The target was a DUF1476 domain-containing protein from Pseudomonadota.

Target sequence: MSSFDDRKKGFEGKFAHDEEAIFKINAKRNKLLGEWVADKLKKTDKDKEDYILEVIKSDMVEPGDEDVFRKIKNDLLQAGFENIDEEIKNKMNELMEAAKKAFS

Starting nanobody, numbered sequentially along the chain rather than by an antibody scheme: QVQLVESGGGLVQPGGSLRLSCAASGFRLRFFDNTWVRQAPGKGPEWIADIYDDGTIIRDDSTKGRFTISRDNAKNTLYLQMTSLKPEDTALYYCTAEFKIFGPSDLSVTYRGPGTQVTVSS

The predicted pose of the binder on its target:
């Protein structure tokens, strides 16, 4: 096993059969993202929990970030936010790193 | 686009066998805890068996010797093999899938199919 293969294997081993770990990390990221958006929308209690579940579910249909980005962008636009694409993209990256650290 | 669709039910004589299927689309069953449940007329829901994301199986004692849960991850399908069927097994059989989000939260994502009717009668 080469040193490159060892590094790749170590990363994959840390996330235990990758697909399961990546799925769980992605779900955690989407929970954090839902919390952030719910706070911007001033949702609390059960309304906040329901919104967070909507965000998590939006990314379970197809792989990738496009479905969740589209959902939260539309929700924020309907609430009157503007020029939000970069803020959303930056937050999604930030929260992905936070979700990964929670599993390290 | 998320769906669970059960099939394989129908009319069968006592002592017969059926294999129920629960096909998932829009998500991957292997990441979820999967369950078969049945509901007979005039009764509440009755749990039959679980298969967890790690493959661990837990079954209800009353049907343990006759009903077997399994999952084919490549086909994204959950199965219930039923043998030695009795009239009291007559019920609507449906599958569920549950994903619990880790952390201090009680949040989970739950999907349920519409069910397939099993009728055991002479």
């Amino acid at each position: 096993m080469s040193s490159f293969d060892d590094r790749k294997k170590g990363f994959e081993g840390k996330f235990a059969h990758d697909e399961e770990a990546i799925f769980k990390i992605n779900a955690k990221r989407n929970k954090l993202l839902g919390e952030w958006v719910a706070d911007k929308l001033k949702k609390t209690d059960k309304d906040k929990e329901d919104y967070i579940l909507e965000v998590i579910k939006s990314d379970m249909v197809e792989p990738g970030d496009e479905d969740v980005f589209r959902k939260i962008k539309n929700d924020l636009l309907q609430a009157g936010f503007e020029n939000i694409d970069e803020e959303i993209k930056n937050k999604m990256n930030e929260l992905m790193e936070a979700a990964k650290k929670a599993f390290s | 686009q998320v769906q669970l669709v059960e099939s394989g039910g129908g009319l069968v004589q006592p002592g017969g066998s059926l294999r129920l299927s629960c096909a998932a689309s829009g998500f991957r069953l292997r990441f979820f805890d999967n369950t078969w449940v049945r509901q007979a007329p005039g009764k509440g829901p009755e749990w039959i068996a679980d298969i967890y994301d790690d493959g661990t199986i837990i079954r209800d004692d009353s049907t343990k010797g006759r009903f077997t849960i399994s999952r084919d991850n490549a086909k994204n399908t959950l199965y219930l093999q039923m043998t030695s069927l009795k009239p009291e097994d007559t019920a609507l059989y449906y599958c569920t899938a549950e994903f619990k989000i880790f952390g201090p939260s009680d949040l989970s994502v739950t999907y349920r199919g519409p069910g397939t009717q099993v009728t055991v009668s002479s």

All structures and binding effects described here were computed rather than measured, and would need to be confirmed by experiment.

The first candidate, Phe99Met in the binder's CDR3, showed essentially no change in predicted affinity. Phe99 had rested against target Phe23, Lys24, Ala27 and Met60, whereas methionine reached only Phe23 and Lys24. The pose shifted, bringing binder Ile101 against target Ala27 and giving binder Ser105 a backbone hydrogen bond with target Lys31. These gains may have offset the loss of the ring. The starting design remained the baseline.

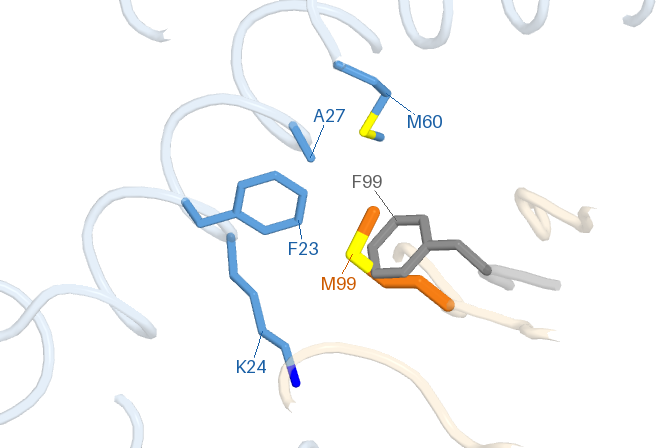
Phe99Met beside target Phe23, Lys24, Ala27 and Met60, with the old side chain in gray, the new one in orange and target residues in blue. The close-ups each come from a single predicted structure, whose polar contacts are dashed; the description keeps to bonds found in a majority of the models.

Together, Phe32Tyr in CDR1 and Phe102Leu in CDR3 severely compromised predicted affinity. Binder Phe32 had lain against target Met60, while Phe102 only grazed target Lys28. The candidate could not be placed reliably on the target. A hydroxyl beside methionine or the loss of an aromatic ring from CDR3 might each have been unfavorable, but their effects could not be separated.

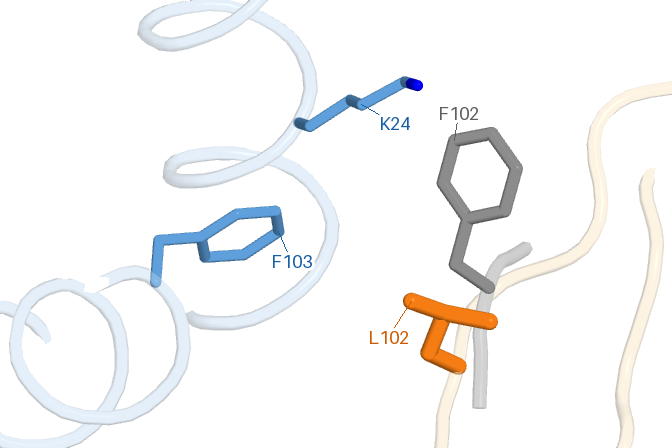
Phe102Leu, shown with target Lys24 and Phe103.

For the binder carrying Phe99Tyr, modelled association was on par with the baseline. Tyrosine kept the packing against target Phe23 but not against Lys24, Ala27 or Met60, and the salt bridge from Asp53 in CDR2 to target Lys24 disappeared. As with methionine, Phe23 contact survived, suggesting that it mattered more than the wider reach of the original ring. The mutation was not adopted here.

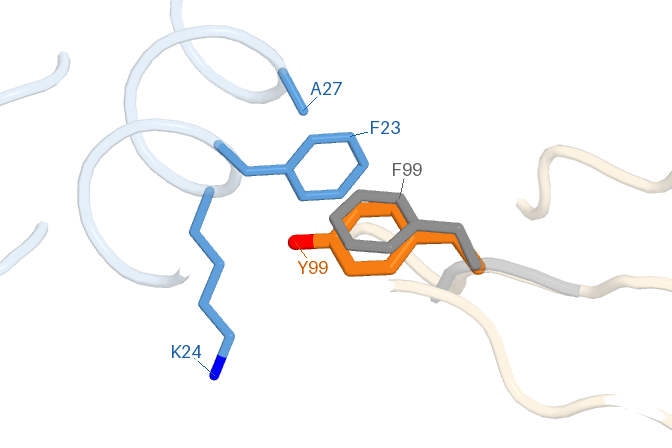
Phe99Tyr with target Phe23, Lys24 and Ala27, the old binder superimposed on the new pose.

For Phe32Met, Phe99Trp and Ser108Thr combined, the prediction was much worse binding. In the baseline, both phenylalanines touched target Met60, Phe99 also covered target Phe23, Lys24 and Ala27, and Ser108 in CDR3 merely brushed target Leu53. No dependable pose emerged. The larger indole may have crowded the target helix, although the result could not be assigned to any single mutation.

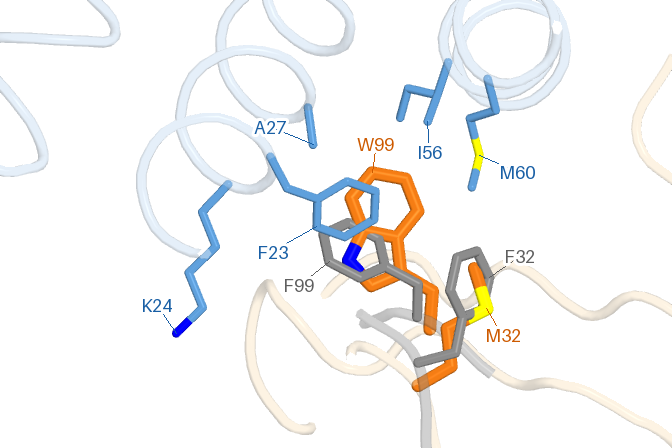
Phe99Trp and Phe32Met among target Phe23, Lys24, Ala27, Ile56 and Met60.

Predicted binding by the candidate with Phe31Tyr, Phe99Leu and Leu107Arg trailed that of the baseline. Phe31 in CDR1 had packed against target Glu19, Glu20 and Phe23, and Leu107 in CDR3 against target Glu49, Ile52 and Leu53. Arginine might in principle have paired with Glu49, but it would also have brought charge to a partly hydrophobic patch, while leucine at binder position 99 removed a ring beside target Phe23. The new pose was too uncertain to test these explanations.

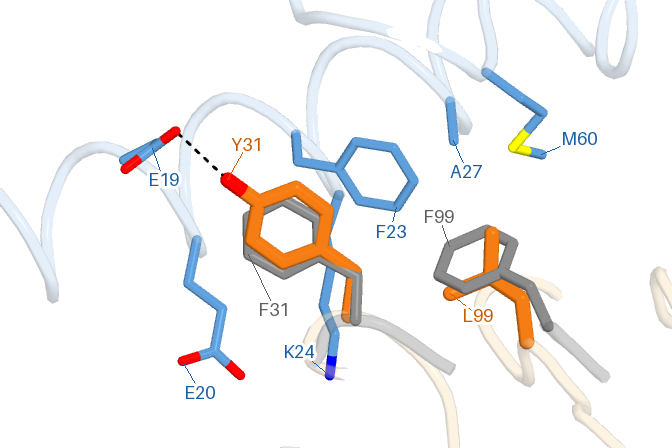
Phe31Tyr and Phe99Leu near target Glu19, Glu20, Phe23, Lys24, Ala27 and Met60.

Ser108Thr, assessed on its own, gave a gain in predicted affinity. Like serine, threonine scarcely touched target Leu53, so its own contacts did not explain the gain. Elsewhere, binder Ile101 met target Ala27, Ser105 formed a backbone hydrogen bond with target Lys31, and Tyr111 settled against target Lys57. Threonine's β-branch restricts backbone conformation and may have steadied CDR3 in a shape that suited the target. This candidate became the baseline.

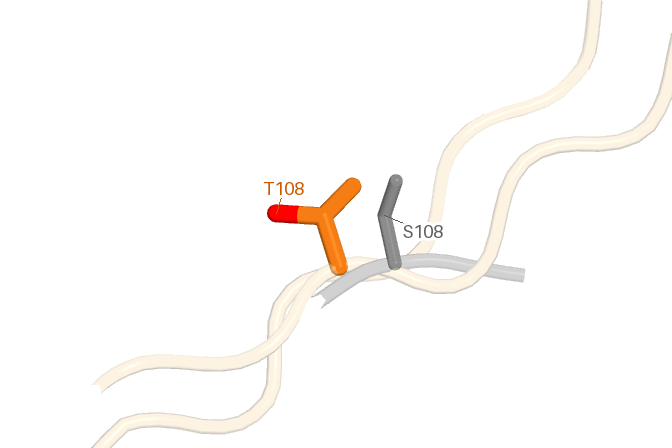
Ser108Thr, with no target residue near enough to be drawn.

The CDR3 mutations Ser105Trp and Tyr111Glu lowered computed affinity. Tryptophan found no stable partner and gave up the backbone hydrogen bond with target Lys31, while glutamate replaced packing against target Lys57 with a salt bridge. The pose moved, and binder Val2 also reached Lys57. However, Ile101 left target Ile56, Leu107 left target Glu49, and Phe102 lost a backbone hydrogen bond with target Lys28. The new charge pair apparently did not compensate for a poorer fit along the loop.

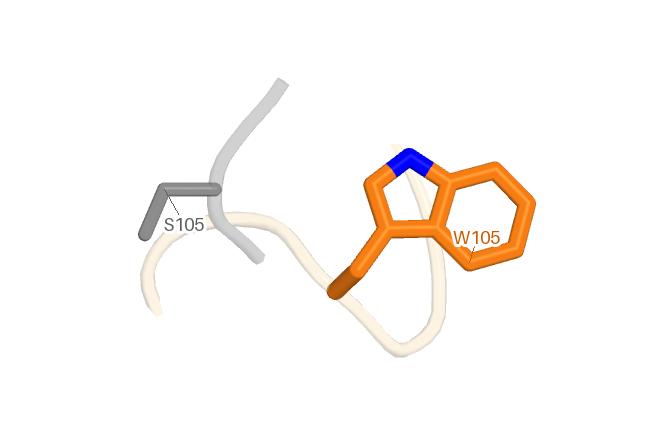
Ser105Trp, with the old binder superimposed on the new pose and no target residue close enough to show.

With Phe31Tyr and Gly103Ile, modelled association was strongly disfavored relative to the baseline. Binder Phe31 had contacted target Glu19, Glu20 and Phe23, and Gly103 in CDR3 had skimmed target Lys28. No credible complex was obtained. Glycine permits backbone angles that isoleucine resists, so the loop may have been strained. Phe31Tyr had also now appeared in two unfavorable combinations, though never alone.

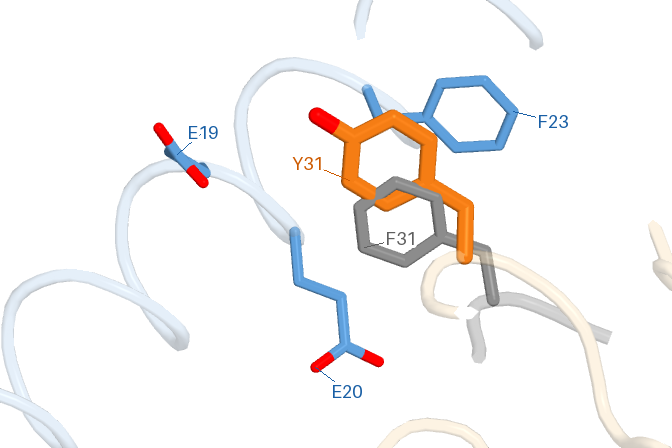
Phe31Tyr alongside target Glu19, Glu20 and Phe23.

Ile101Leu in CDR3 was, in short, expected to worsen binding. Isoleucine had fitted among target Ala27, Lys28, Lys31 and Ile56, of which leucine retained only Ala27 and Lys31. The backbone hydrogen bonds from binder Phe102 to target Lys28 and from binder Ser105 to target Lys31 were also lost. Because the two side chains are isomers, the result pointed to shape: moving the branch away from the backbone probably disturbed the seating of the neighboring loop.

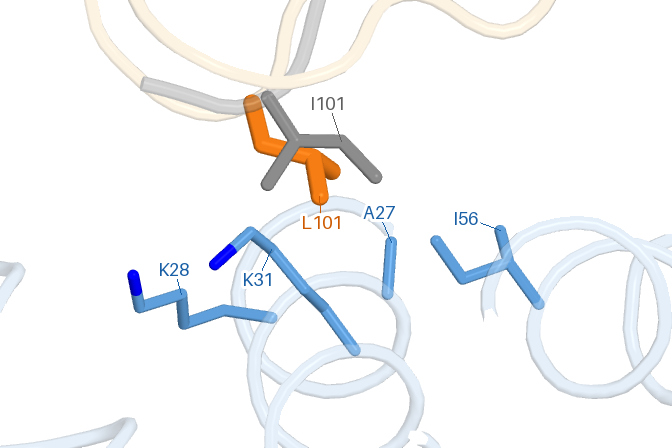
Ile101Leu among target Ala27, Lys28, Lys31 and Ile56.

Computed binding by the Val109Phe candidate fell far behind that of the baseline. This CDR3 valine had rested against target Lys57 and Met60, and with phenylalanine the binder had no well-defined placement. The site plausibly had room for a compact, β-branched side chain but not for a rigid aromatic ring.

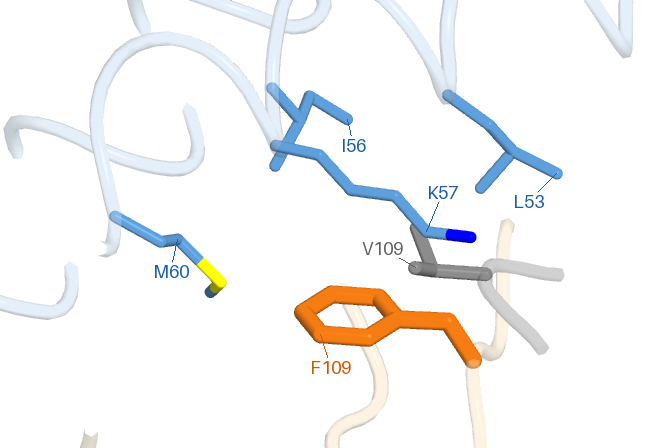
Val109Phe with target Leu53, Ile56, Lys57 and Met60.

Gly26Tyr in CDR1 produced no appreciable change in predicted affinity. Glycine had only just reached Met60 and Val61 in a target loop, whereas tyrosine packed against Val61. This added contact, perhaps too peripheral to bury much surface, brought no evident benefit, and glycine was retained.

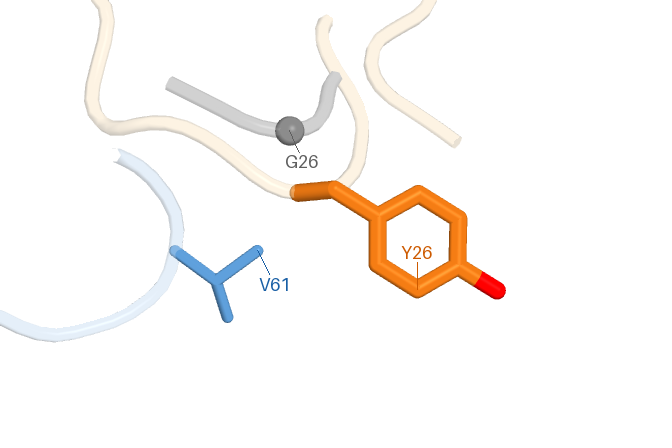
Gly26Tyr next to target Val61.

The mutations Phe31Val, Phe99Val and Tyr111Thr sharply reduced predicted affinity. Each replaced an aromatic ring with a short branched side chain. Phe31 had covered target Glu19, Glu20 and Phe23, Phe99 had met target Phe23, Lys24 and Ala27, and Tyr111 had lain against target Lys57. No reliable pose remained, probably because the smaller residues could not collectively span the same surface.

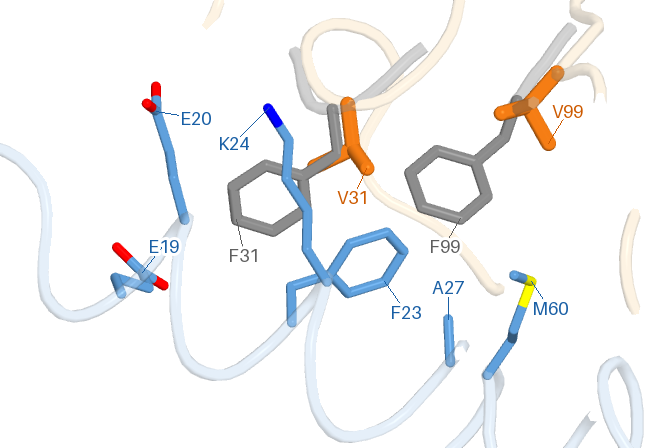
Phe31Val and Phe99Val, superimposed on the earlier design's pose, with target Glu19, Glu20, Phe23, Lys24, Ala27 and Met60.

For the binder carrying Gly26Trp, Arg28Ala and Phe99Ile, association was predicted to be less favorable than for the baseline. Tryptophan reached target Val61, as tyrosine had. Alanine, however, abolished the salt bridge between CDR1 Arg28 and target Glu19, and Ile99 kept target Phe23 while losing Lys24 and Ala27. Since Tyr99 had tolerated similarly reduced packing, the missing salt bridge was a plausible cause, though it was not tested separately.

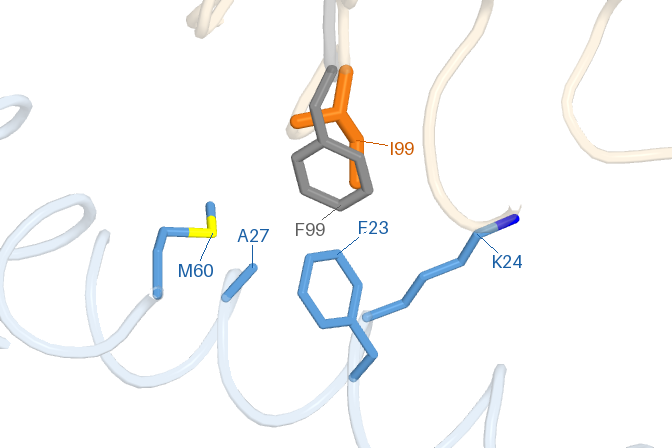
Phe99Ile beside target Phe23, Lys24, Ala27 and Met60.

The prediction for Ile101Gln with Ser105Glu was much weaker binding. Binder Ile101 had packed against target Ala27, Lys28, Lys31 and Ile56, and Ser105 had made a backbone hydrogen bond with target Lys31. The candidate's position on the target was unresolved. A polar amide may have suited the isoleucine's site poorly, and glutamate may have been repelled by target Glu35 and Glu49 despite the nearby lysines.

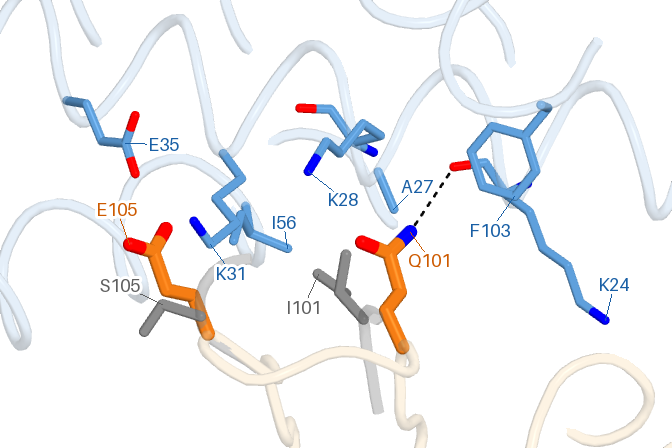
Ile101Gln and Ser105Glu with target residues including Ala27, Lys28, Lys31, Glu35 and Ile56.

Predicted binding by the candidate with Phe99Tyr, Phe102Pro and Leu107Ile surpassed that of the baseline. Pro102 preserved the backbone hydrogen bond with target Lys28 and added packing against target Phe103. Ile107 kept leucine's contacts with target Lys31, Glu49, Ile52 and Leu53, while Tyr99 touched only target Phe23. Binder Ser105 exchanged its backbone hydrogen bond with target Lys31 for a side-chain one, and Thr110 gained a backbone hydrogen bond with target Lys57. Binder Phe32 and Asp53 lost their respective contacts with target Met60 and Lys24. Because Phe99Tyr alone had been neutral earlier, stiffening of CDR3 by proline and its new packing offered a reasonable explanation, but neither Pro102 nor Ile107 was isolated. All three mutations entered the baseline.

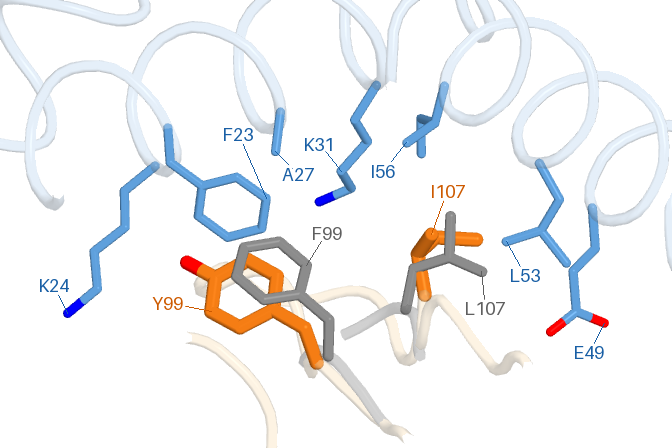
Leu107Ile and Phe99Tyr with target Phe23, Lys24, Ala27, Lys31, Glu49, Leu53 and Ile56.

Phe31Ala with Tyr99Val gave a large loss in computed affinity. Both binder rings had leaned on target Phe23, and Phe31 had also contacted target Glu19 and Glu20. The candidate lacked a trustworthy pose. As with the earlier valine pair, shrinking both residues probably left Phe23 without adequate packing partners.

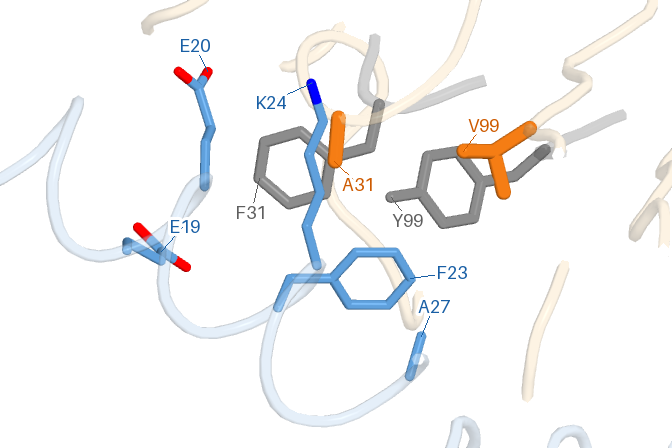
Phe31Ala and Tyr99Val near target Glu19, Glu20, Phe23, Lys24 and Ala27.

The mutations Arg30Ala, Tyr99Lys and Ser105Pro greatly impaired modelled affinity. In the baseline, CDR1 Arg30 formed a salt bridge with target Glu19, Tyr99 packed against target Phe23, and Ser105 hydrogen-bonded to target Lys31. The replacements removed a complementary charge, exchanged a ring for a charged chain, and traded a hydroxyl for a constrained backbone. Any of these could have contributed, and no convincing structure was available to distinguish them.

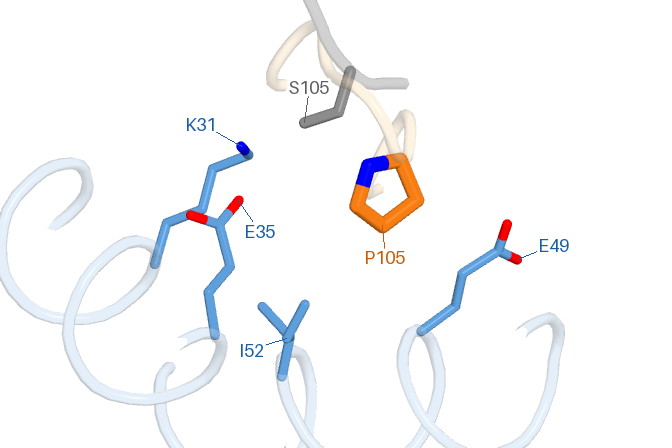
Ser105Pro with target Lys31, Glu35, Glu49 and Ile52.

For the binder carrying Ile101Val and Thr110Glu in CDR3, predicted association was favored over the baseline. Valine retained target Ala27, Lys28 and Lys31 but no longer reached Ile56, and binder Pro102 gained a backbone hydrogen bond with target Lys31. Leucine at position 101 had also lost Ile56, so β-branching and preservation of the neighboring hydrogen bonds seemed more important than that contact. Glu110 kept the backbone hydrogen bond with target Lys57, and its charge may have complemented the lysine, although no salt bridge appeared. Both mutations were kept, with their separate contributions unknown.

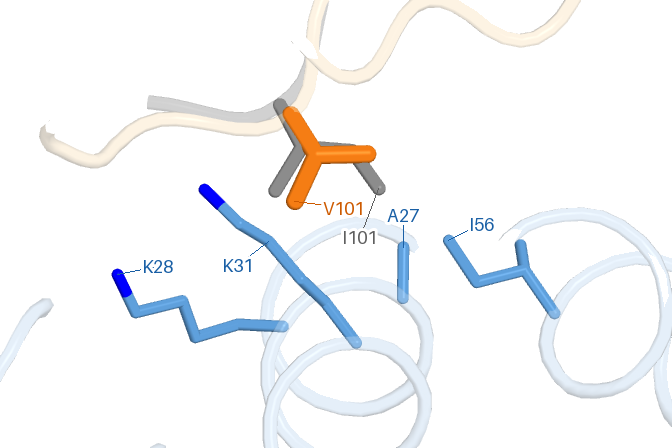
Ile101Val among target Ala27, Lys28, Lys31 and Ile56.

The best design overall thus carried Phe99Tyr, Ile101Val, Phe102Pro, Leu107Ile, Ser108Thr and Thr110Glu, all in CDR3. It was predicted to bind far better than the starting nanobody, and its interface was modelled with moderate confidence.

Final sequence: QVQLVESGGGLVQPGGSLRLSCAASGFRLRFFDNTWVRQAPGKGPEWIADIYDDGTIIRDDSTKGRFTISRDNAKNTLYLQMTSLKPEDTALYYCTAEYKVPGPSDITVEYRGPGTQVTVSS

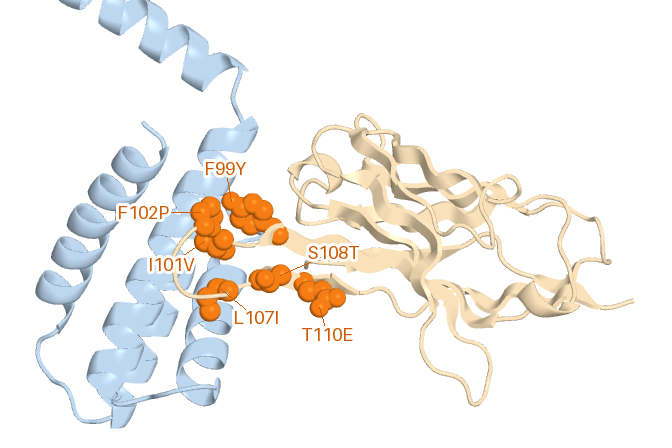
The whole final complex, with the target in pale blue, the binder in pale orange and side chains that differ from the start as orange spheres.

Taken together, the predictions favored a binder that met target Glu19 and Glu20 with positive charge, supplied by Arg28 and Arg30, and surrounded target Phe23 with large side chains, supplied by Phe31, Phe32 and Tyr99. Phenylalanine, tyrosine and methionine served comparably at position 99. Further along CDR3, they favored compact, conformationally restricted residues: a β-branched side chain at 101 against target Ala27, Lys28 and Lys31, proline at 102 beside target Phe103, an aliphatic residue at 107 against target Ile52 and Leu53, threonine at 108, and valine at 109. The target's Lys28, Lys31 and Lys57 were engaged through hydrogen bonds from binder positions 102, 105 and 110 and through packing, including that of binder Tyr111, rather than through salt bridges.

The clearest things to avoid were leucine at binder position 101 and phenylalanine at 109, each of which weakened predicted binding on its own. Replacing binder Phe31 or Ser105, or removing either CDR1 arginine, was also disfavored, although only ever tested alongside other mutations. Added packing against target Val61 offered no predicted advantage.